# Designing a minibinder against the Obg G domain

The target is the OBG-type G domain of GTPase Obg 1 from Anaplasma marginale.

Target sequence: SDVGIIGMPNAGKSSLLSRCTASKTKVSDYPFTTLEPHLGVAYANGCELVLADIPGLIENASSGAGLGHKFLKHIERCVILLHLVDCSLPDIVSAYELVRQELKLHSQELTGKQEVVILNKCDLLSEGEVREKQKLLESSTKKEVITLSMGDELDSLIVFLHAQVKKAVV

Starting binder sequence: SEEEREYELKYFSLLIKRLRVLGVISAEEAERLLRQVTEAYERGEEVMSEETFEDLMRRYRAWSAAQ

Predicted complex (target, then binder):
């Protein structure tokens, strides 16, 4: 996979994956493809990107997968991580940090993997509230935070991620 | 092993904190559970009982279904 989508439960990981694979018709006549239940291929402006929806600690625990590290192997295979944080959560910094601590629990090496941070579900809050939360998360993470709302065009995000993947491989 | 026990403490602590951030359990309950797992770890006891774990997962599944 090129991009691993991570985040707390209900952060919108599956929805984003579905939306990315559904948007290709605006750029190309190529059909959407789904290689596996947790994988998808996105196309935008001639860019092709393989994305994976990576289940987290709670999802795996609730399904009876146990305490093993095998459920995180997909993260090791991704070039970059796309970390979704639900903008509507009261404590977005804790939500972000808990996912990071999960990566560290698996291995220190994973914490160094390139990460793009998305503040998702921004349509649920006012523009001012989103800006305040964006600034808070940027300050805490020392990373640029991209905001995303339901219904946003995803082509520019796909093109951006594709460029980041190419840069990381070099 | 000592590494396995430290992993278990970290694993269950993260589980509890995530449930709190999602609103599945209250801050008071999370604090109590975190104290319990830390004390059990320090005493060399089982970090989290199967009964407690299954109760938390049952509550998470109910929460998840309501989303």
């Amino acid at each position: 996979s090129d991009v691993g989508i991570i985040g707390m439960p209900n952060a919108g990981k599956s929805s984003l994956l579905s939306r990315c694979t559904a948007s290709k018709t605006k750029v190309s006549d190529y059909p959407f493809t789904t290689l596996e239940p947790h994988l998808g291929v996105a196309y935008a402006n001639g860019c092709e990107l393989v994305l994976a929806d990576i289940p987290g600690l709670i999802e795996n625990a609730s399904s009876g997968a146990g305490l093993g590290h095998k459920f995180l192997k997909h993260i090791e295979r991704c070039v970059i991580l796309l970390h979704l944080v639900d903008c509507s959560l009261p404590d977005i910094v804790s939500a972000y940090e808990l996912v990071r601590q999960e990566l560290k629990l698996h291995s220190q090496e994973l914490t160094g993997k390139q990460e793009v941070v998305i503040l998702n579900k921004c349509d649920l809050l006012s523009e001012g509230e989103v800006r305040e939360k964006q600034k808070l998360l940027e300050s805490s993470t020392k990373k640029e935070v991209i905001t995303l709302s339901m219904g946003d065009e995803l082509d520019s995000l796909i093109v951006f991620l594709h460029a980041q993947v190419k840069k990381a491989v070099v | 092993s000592e590494e396995e026990r430290e992993y278990e403490l970290k694993y269950f602590s993260l589980l509890i904190k995530r449930l709190r951030v999602l609103g599945v359990i209250s801050a008071e309950e999370a604090e109590r559970l975190l104290r319990q797992v830390t004390e059990a770890y320090e005493r060399g006891e089982e970090v989290m009982s199967e009964e407690t774990f299954e109760d938390l997962m049952r509550r998470y599944r109910a929460w998840s279904a309501a989303q």

All structures and outcomes here are computed predictions about the interface, not measurements.

## 1. Y7L, R18L and L19K

The first candidate carries binder mutations Y7L, R18L and L19K, and ranks far worse than the starting design, which remains the incumbent. Originally, binder R18 lies against target M8, I58, L98 and V99 and forms a salt bridge with E102, while binder Y7 hydrogen-bonds to the target's L67 backbone. Leucine side chains can make neither polar interaction, and L19K brings a charge near target I58. The mutant cannot be placed reliably, so these are only possible causes.

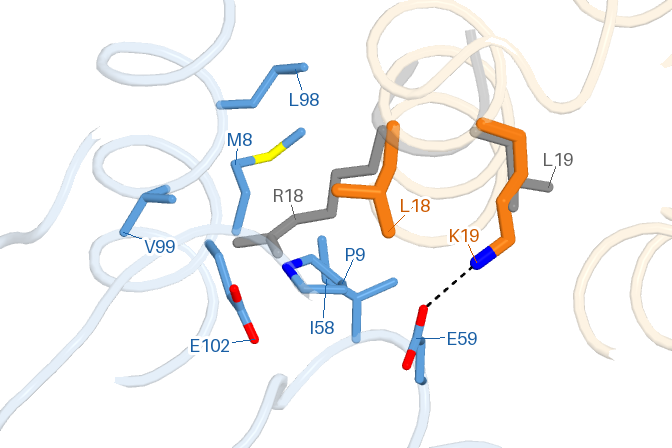
R18L and L19K near target M8, I58, L98 and E102, with old side chains in gray, new ones in orange and target residues in blue. Each close-up shows one of several predicted models, with close polar atoms joined by dashes; only those that persist from model to model count as bonds in the text.

## 2. E2Q and R61K

E2Q with R61K is predicted to be tolerated, ranking about level with the incumbent, which stays. Binder position 2 has no lasting contact in either form. In the binder's third helix, K61 keeps arginine's hydrogen bond to the target's S62 backbone and also rests against that residue, suggesting that one long donor can replace another.

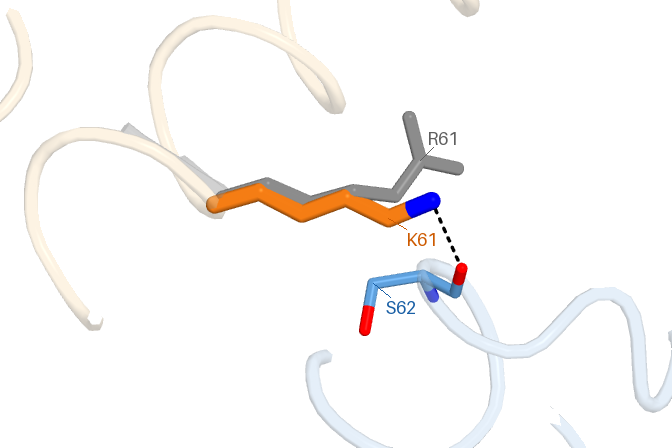
R61K beside target S62.

## 3. L14I and Y60F

With L14I and Y60F, predicted binding is essentially unchanged, and neither mutation is kept. Binder I14 still meets target L57, Q101 and L105, and binder F60 still covers target P9, I58 and S62. The tyrosine's hydroxyl therefore seems dispensable, with the ring supplying the contact.

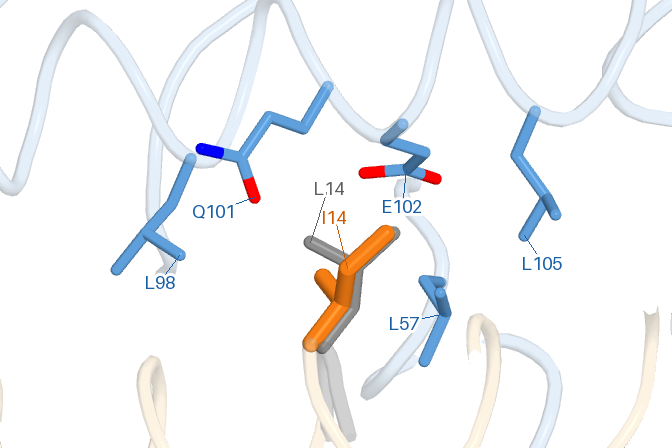
L14I among target L57, Q101 and L105.

## 4. Y11L, L22M and F53A

Combining Y11L, L22M and F53A gives a candidate that ranks worse. Binder positions 11 and 22 keep their partners, but the small A53 no longer reaches target A61. Binder L14 gains target E102, yet both it and binder L15 lose target L57, and binder Q67 loses its hydrogen bond to target N10. The interface appears to loosen, though no single mutation can be blamed.

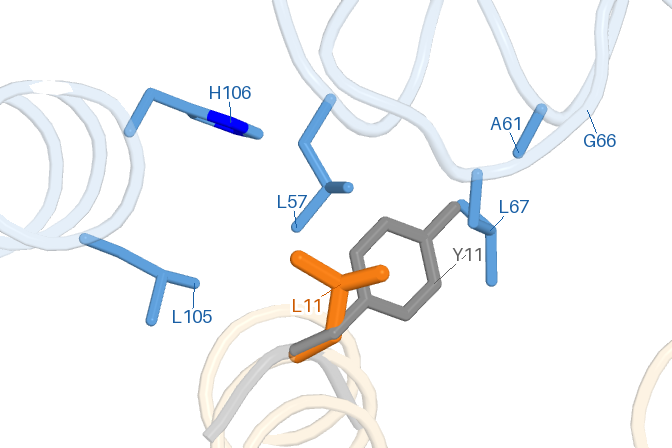
Y11L with target L57, L67 and L105.

## 5. K17G, W63Q and Q67M

K17G, W63Q and Q67M together are predicted to be very damaging. Binder K17 leans on target L98, which glycine only grazes, and glycine may also destabilize the helix. At the binder's C-terminal end, Q63 gives up tryptophan's faint contact with target P9 and N10, while M67 loses both the hydrogen bond and the packing that glutamine has with N10.

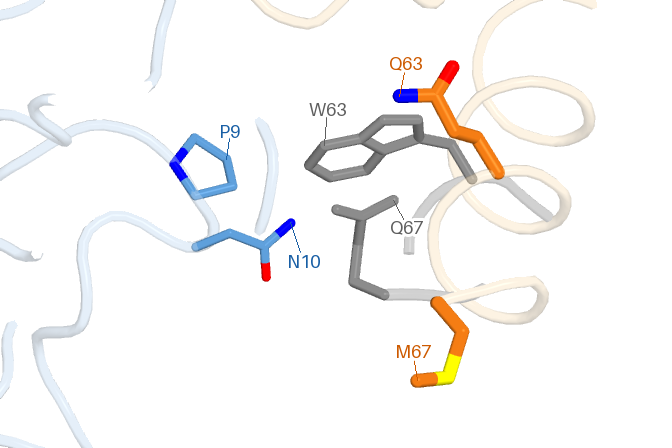
Q67M and W63Q near target P9 and N10.

## 6. Y11F and L14M

The candidate bearing Y11F and L14M ranks far worse. Without its hydroxyl, binder residue 11 holds target L57 and L67 but loses L105, and binder L15 parts from target I58. There are gains too: binder M14 adds target E102, and binder R18 hydrogen-bonds to the target's L98 backbone. The lost nonpolar packing may matter more, but these mixed changes do not fully explain so large a drop.

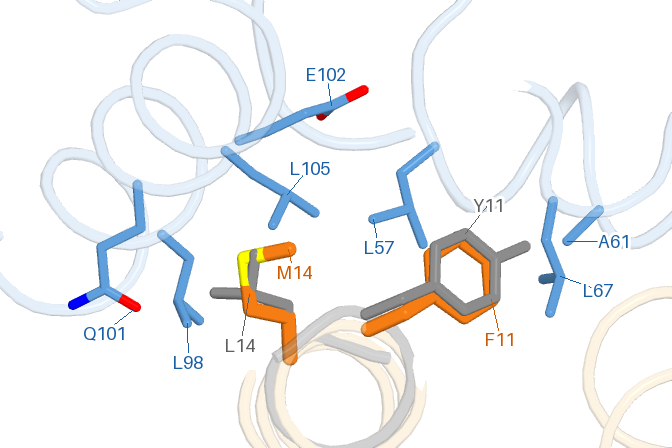
L14M and Y11F with target L57, L67, E102 and L105.

## 7. L15Y and L19V

After L15Y and L19V, predicted binding is weaker. Binder L15 contacts target L57 and I58, whereas tyrosine retains only I58. Binder V19, like the leucine it replaces, just brushes target I58. Elsewhere, binder L14 loses target L57, and binder F53 and M57 lose target A61. Perhaps the bulky ring props the neighbouring side chains away from the surface.

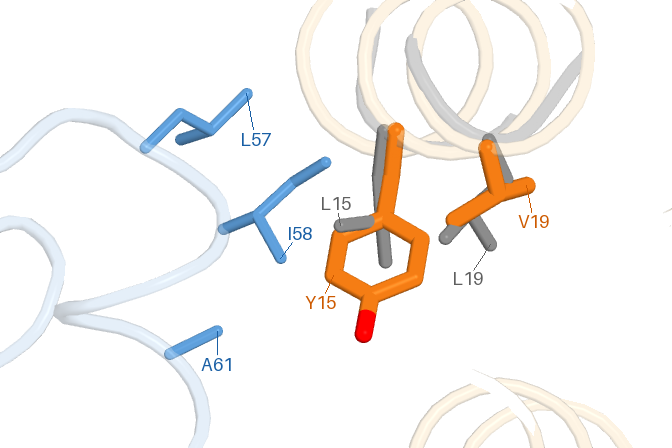
L15Y and L19V beside target L57, I58 and A61.

## 8. E8D and L22Q

Pairing E8D with L22Q ranks far worse, and no dependable bound arrangement emerges. Binder E8 has no persistent target contact, while binder L22 sits against the nonpolar M8 and P9 of the target. A polar amide on that patch is a plausible cause, although aspartate could also weaken the binder's first helix.

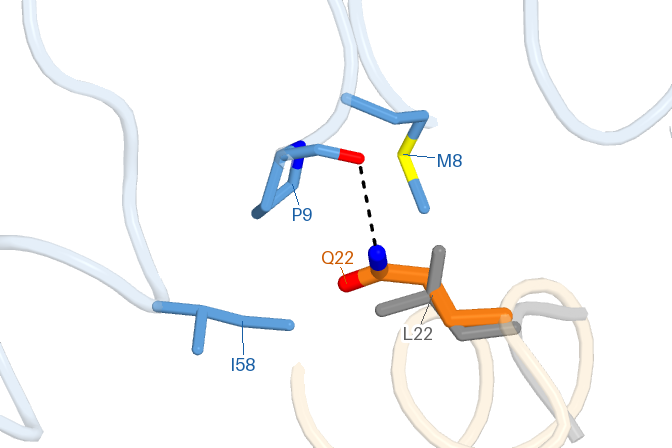
L22Q near target M8, P9 and I58.

## 9. Y7S and Y60K

Y7S plus Y60K is predicted to be severely damaging. In the incumbent, binder Y7 engages target L67 and L105, and binder Y60 lies over target P9, I58 and S62. The new complex is too uncertain to read, but serine is probably too short to replace one ring, and charged lysine may be a poor substitute for the other.

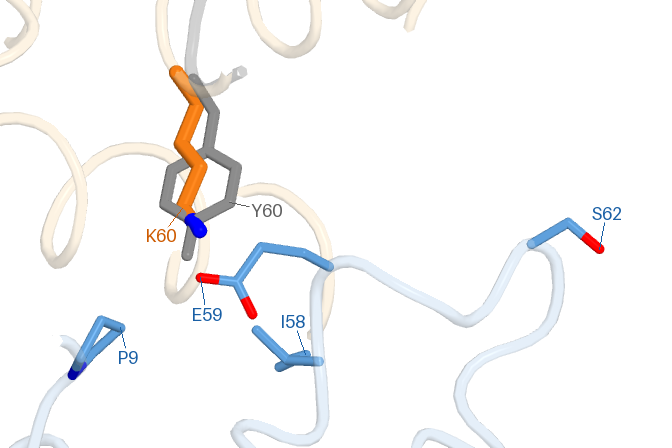
Y60K near target P9, I58, E59 and S62.

## 10. Y11L and Y60L

With Y11L and Y60L, the design ranks far worse and has no trustworthy docked position. Both mutations replace a broad ring with a smaller, branched side chain. Binder L11 keeps its target partners in candidate 4, so suspicion falls partly on the lost ring over target P9 and I58. That candidate also ranks worse, however, so Y11L is not cleared.

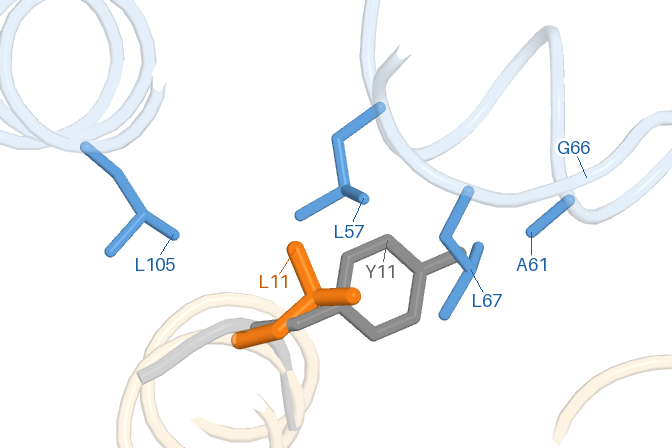
Y11L beside target L57, A61, L67 and L105.

## 11. Y7N and R61M

Y7N and R61M make predicted binding much weaker. The binder loses its hydrogen bonds to the target backbone at L67 and S62, and the new side chains only skim target L105 and S62, respectively. The bond from binder Q67 to target N10 also goes, as does the contact of binder L15 with target L57. New contacts from binder L14 and R18 apparently cannot compensate.

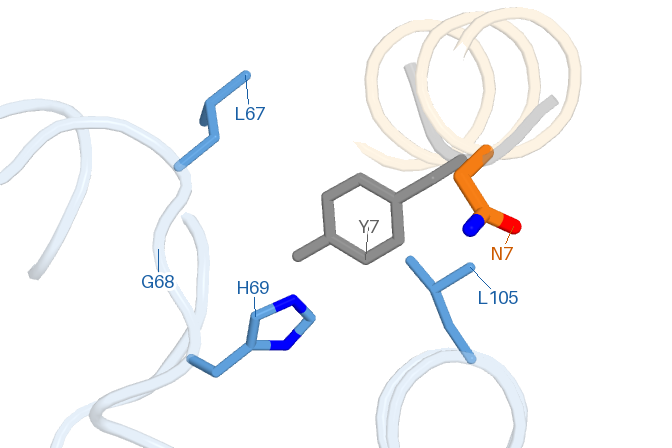
Y7N near target L67, G68, H69 and L105.

## 12. K10Q, R18W and L19I

The candidate with K10Q, R18W and L19I ranks better and becomes the incumbent. Binder W18 gives up the salt bridge to target E102 but keeps all of arginine's packing partners, adds target P9, G56 and L57, and hydrogen-bonds to the target's L98 backbone. Binder I19 now settles against target I58, while binder Q10 preserves the contact with target L105. Filling this largely nonpolar pocket plausibly outweighs the charge pair, though the mutations are not tested separately.

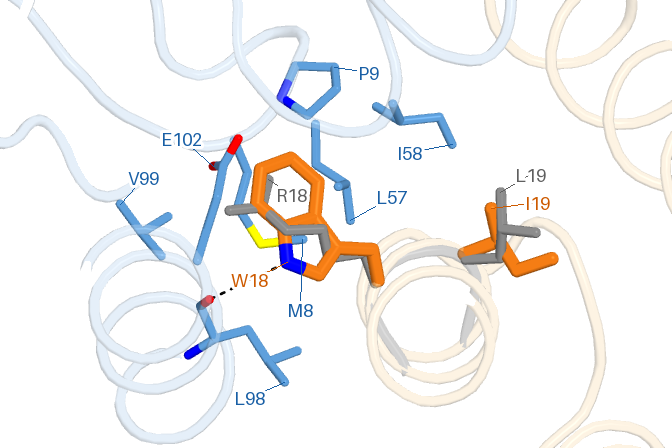
R18W and L19I among target M8, P9, L57, I58, L98 and E102.

## 13. Y11F, V21A and L22F

Adding Y11F, V21A and L22F to the new incumbent is predicted to be highly damaging. Binder F11 again loses target L105. Binder V21 nestles against target M8, A95 and L98, whereas alanine scarcely reaches M8 and L98. Binder F22 keeps leucine's partners, but binder W18 loses target L57 and its backbone hydrogen bond. Both candidates containing Y11F fall sharply, which suggests, without proving, that this hydroxyl matters.

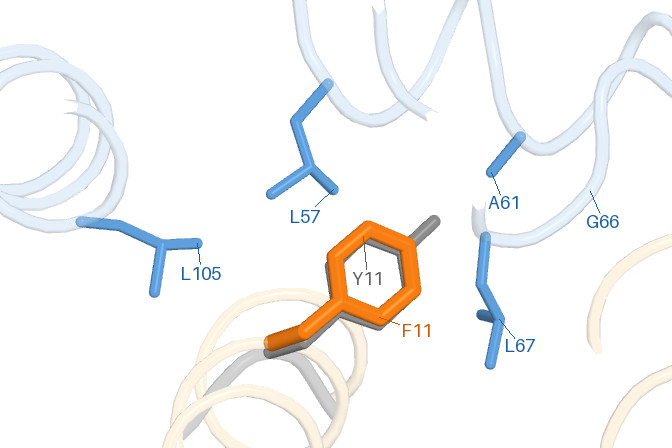
Y11F with target L57, L67 and L105.

## 14. Q10M and L14Y

Q10M with L14Y ranks far worse. In the incumbent, binder Q10 touches target L105, and binder L14 fits among target L57, L98, Q101 and E102. A tyrosine ring may be too large for that space, but the mutant's placement is too uncertain to confirm it.

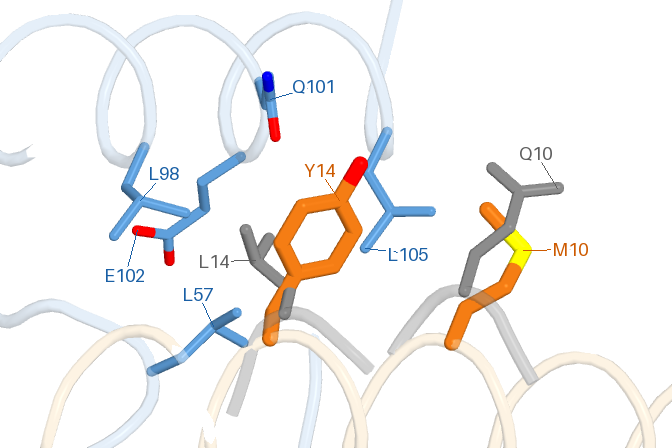
L14Y and Q10M near target L57, L98, Q101, E102 and L105.

## 15. L15M and I19L

With L15M and I19L, predicted binding is stronger, and both mutations carry forward. Binder M15 contacts target L57 and I58 just as leucine does, and binder position 19, restored to its original leucine, stays against target I58. The unchanged partners do not explain the gain. Flexible methionine may simply fit a surface that the rigid tyrosine of candidate 7 suits less well.

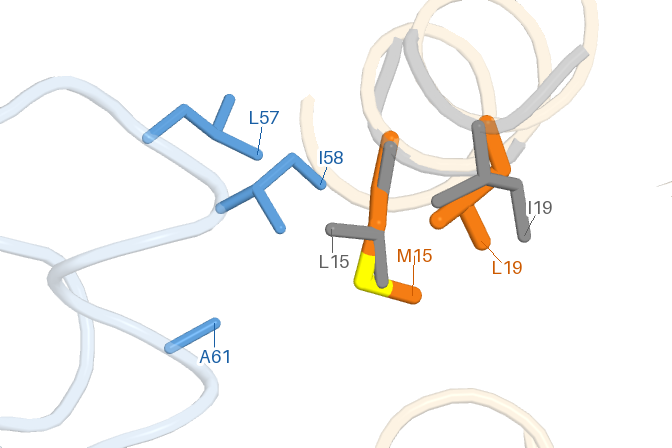
L15M and I19L beside target L57, I58 and A61.

## 16. K17L and R61F

The combination of K17L and R61F ranks far worse. Binder L17 maintains the contact with target L98, and binder W63 gains one with target N10. Binder F61 lies against target S62 but cannot donate a hydrogen bond to its backbone. That loss is a likely cause, since lysine at position 61 keeps the bond and is tolerated, while methionine loses it in another much poorer candidate.

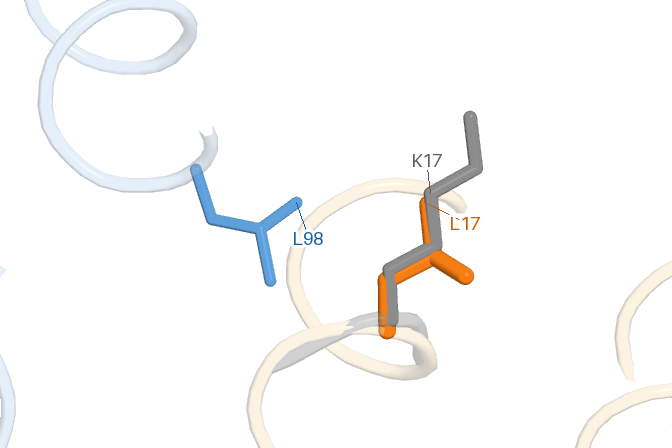
K17L beside target L98.

## 17. L14H and R61F

L14H alongside R61F is predicted to be very damaging, leaving no credible model of the complex. Binder position 61 again lacks a donor for target S62, and histidine puts a polar ring where binder L14 meets target L57 and L98. Because R61F also appears in the previous drop, the histidine's own cost is unknown.

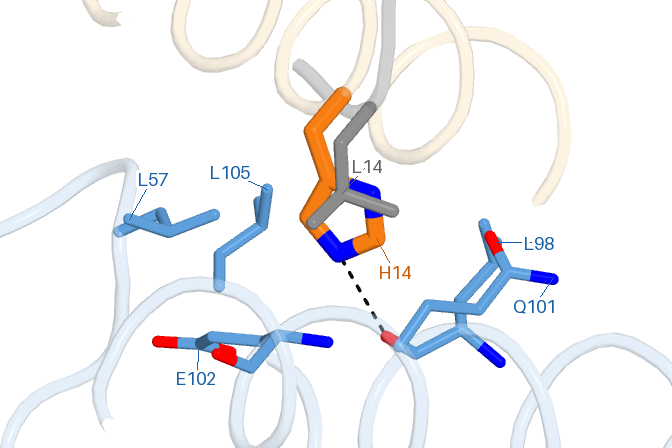
L14H among target L57, L98, Q101 and E102.

## 18. F12Y and W18M

The candidate carrying F12Y and W18M ranks better and replaces the incumbent. Binder position 12 makes no sustained target contact before or after. Binder M18 retains target M8, I58, L98 and E102, but gives up tryptophan's other contacts, including the backbone hydrogen bond. Binder M15 loses target I58, while binder W63 gains target N10. These changes do not readily explain the improvement, although methionine may occupy the pocket with less strain.

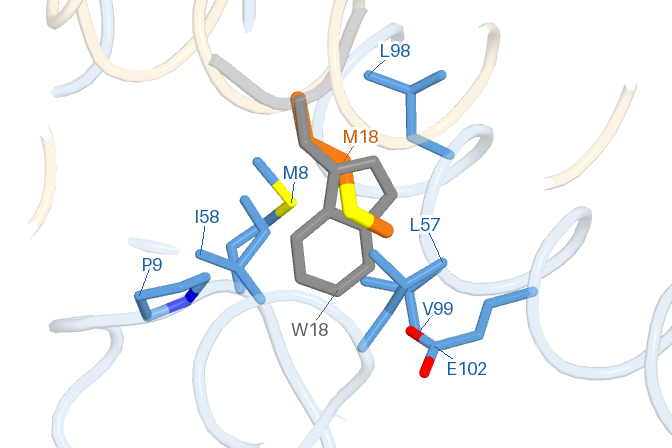
W18M among target M8, I58, L98 and E102.

## The final design

Candidate 18 is the best overall and ranks far better than the start, with a confidently predicted interface. Its net mutations are K10Q, F12Y, L15M and R18M.

Final binder sequence: SEEEREYELQYYSLMIKMLRVLGVISAEEAERLLRQVTEAYERGEEVMSEETFEDLMRRYRAWSAAQ

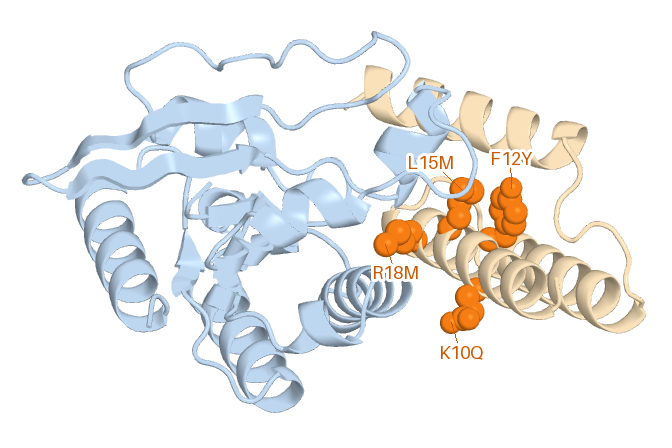
The final complex, with the target in pale blue, the binder in pale orange and side chains that differ from the start as orange spheres.

## What this target wants from a binder

The predictions favor a nonpolar face on the binder's first helix, laid across target M8, L57, I58, L98 and L105. At binder position 18, methionine or tryptophan appears in the higher-ranking designs, so a salt bridge to target E102 is not required. Around it, the favored binder residues are leucine or isoleucine at 14 and 19, methionine at 15, valine at 21 and leucine at 22. Binder Y7, Q10 and Y11 cover target L105, and binder K17 reaches target L98.

On the binder's third helix, the predictions favor F53 and M57 against target A61, an aromatic ring at 60, and arginine or lysine at 61 to bond with the target's S62 backbone. Binder W63 and Q67 engage target N10.

The changes to avoid are inferred from mutations made in groups. Lower-ranking binders replace the tyrosine at 7 or 11, put rings at 14 or 15, shrink 17, 21 or 53, add polarity at 19 or 22, or lose the ring at 60 or the hydrogen bond at 61 or 67.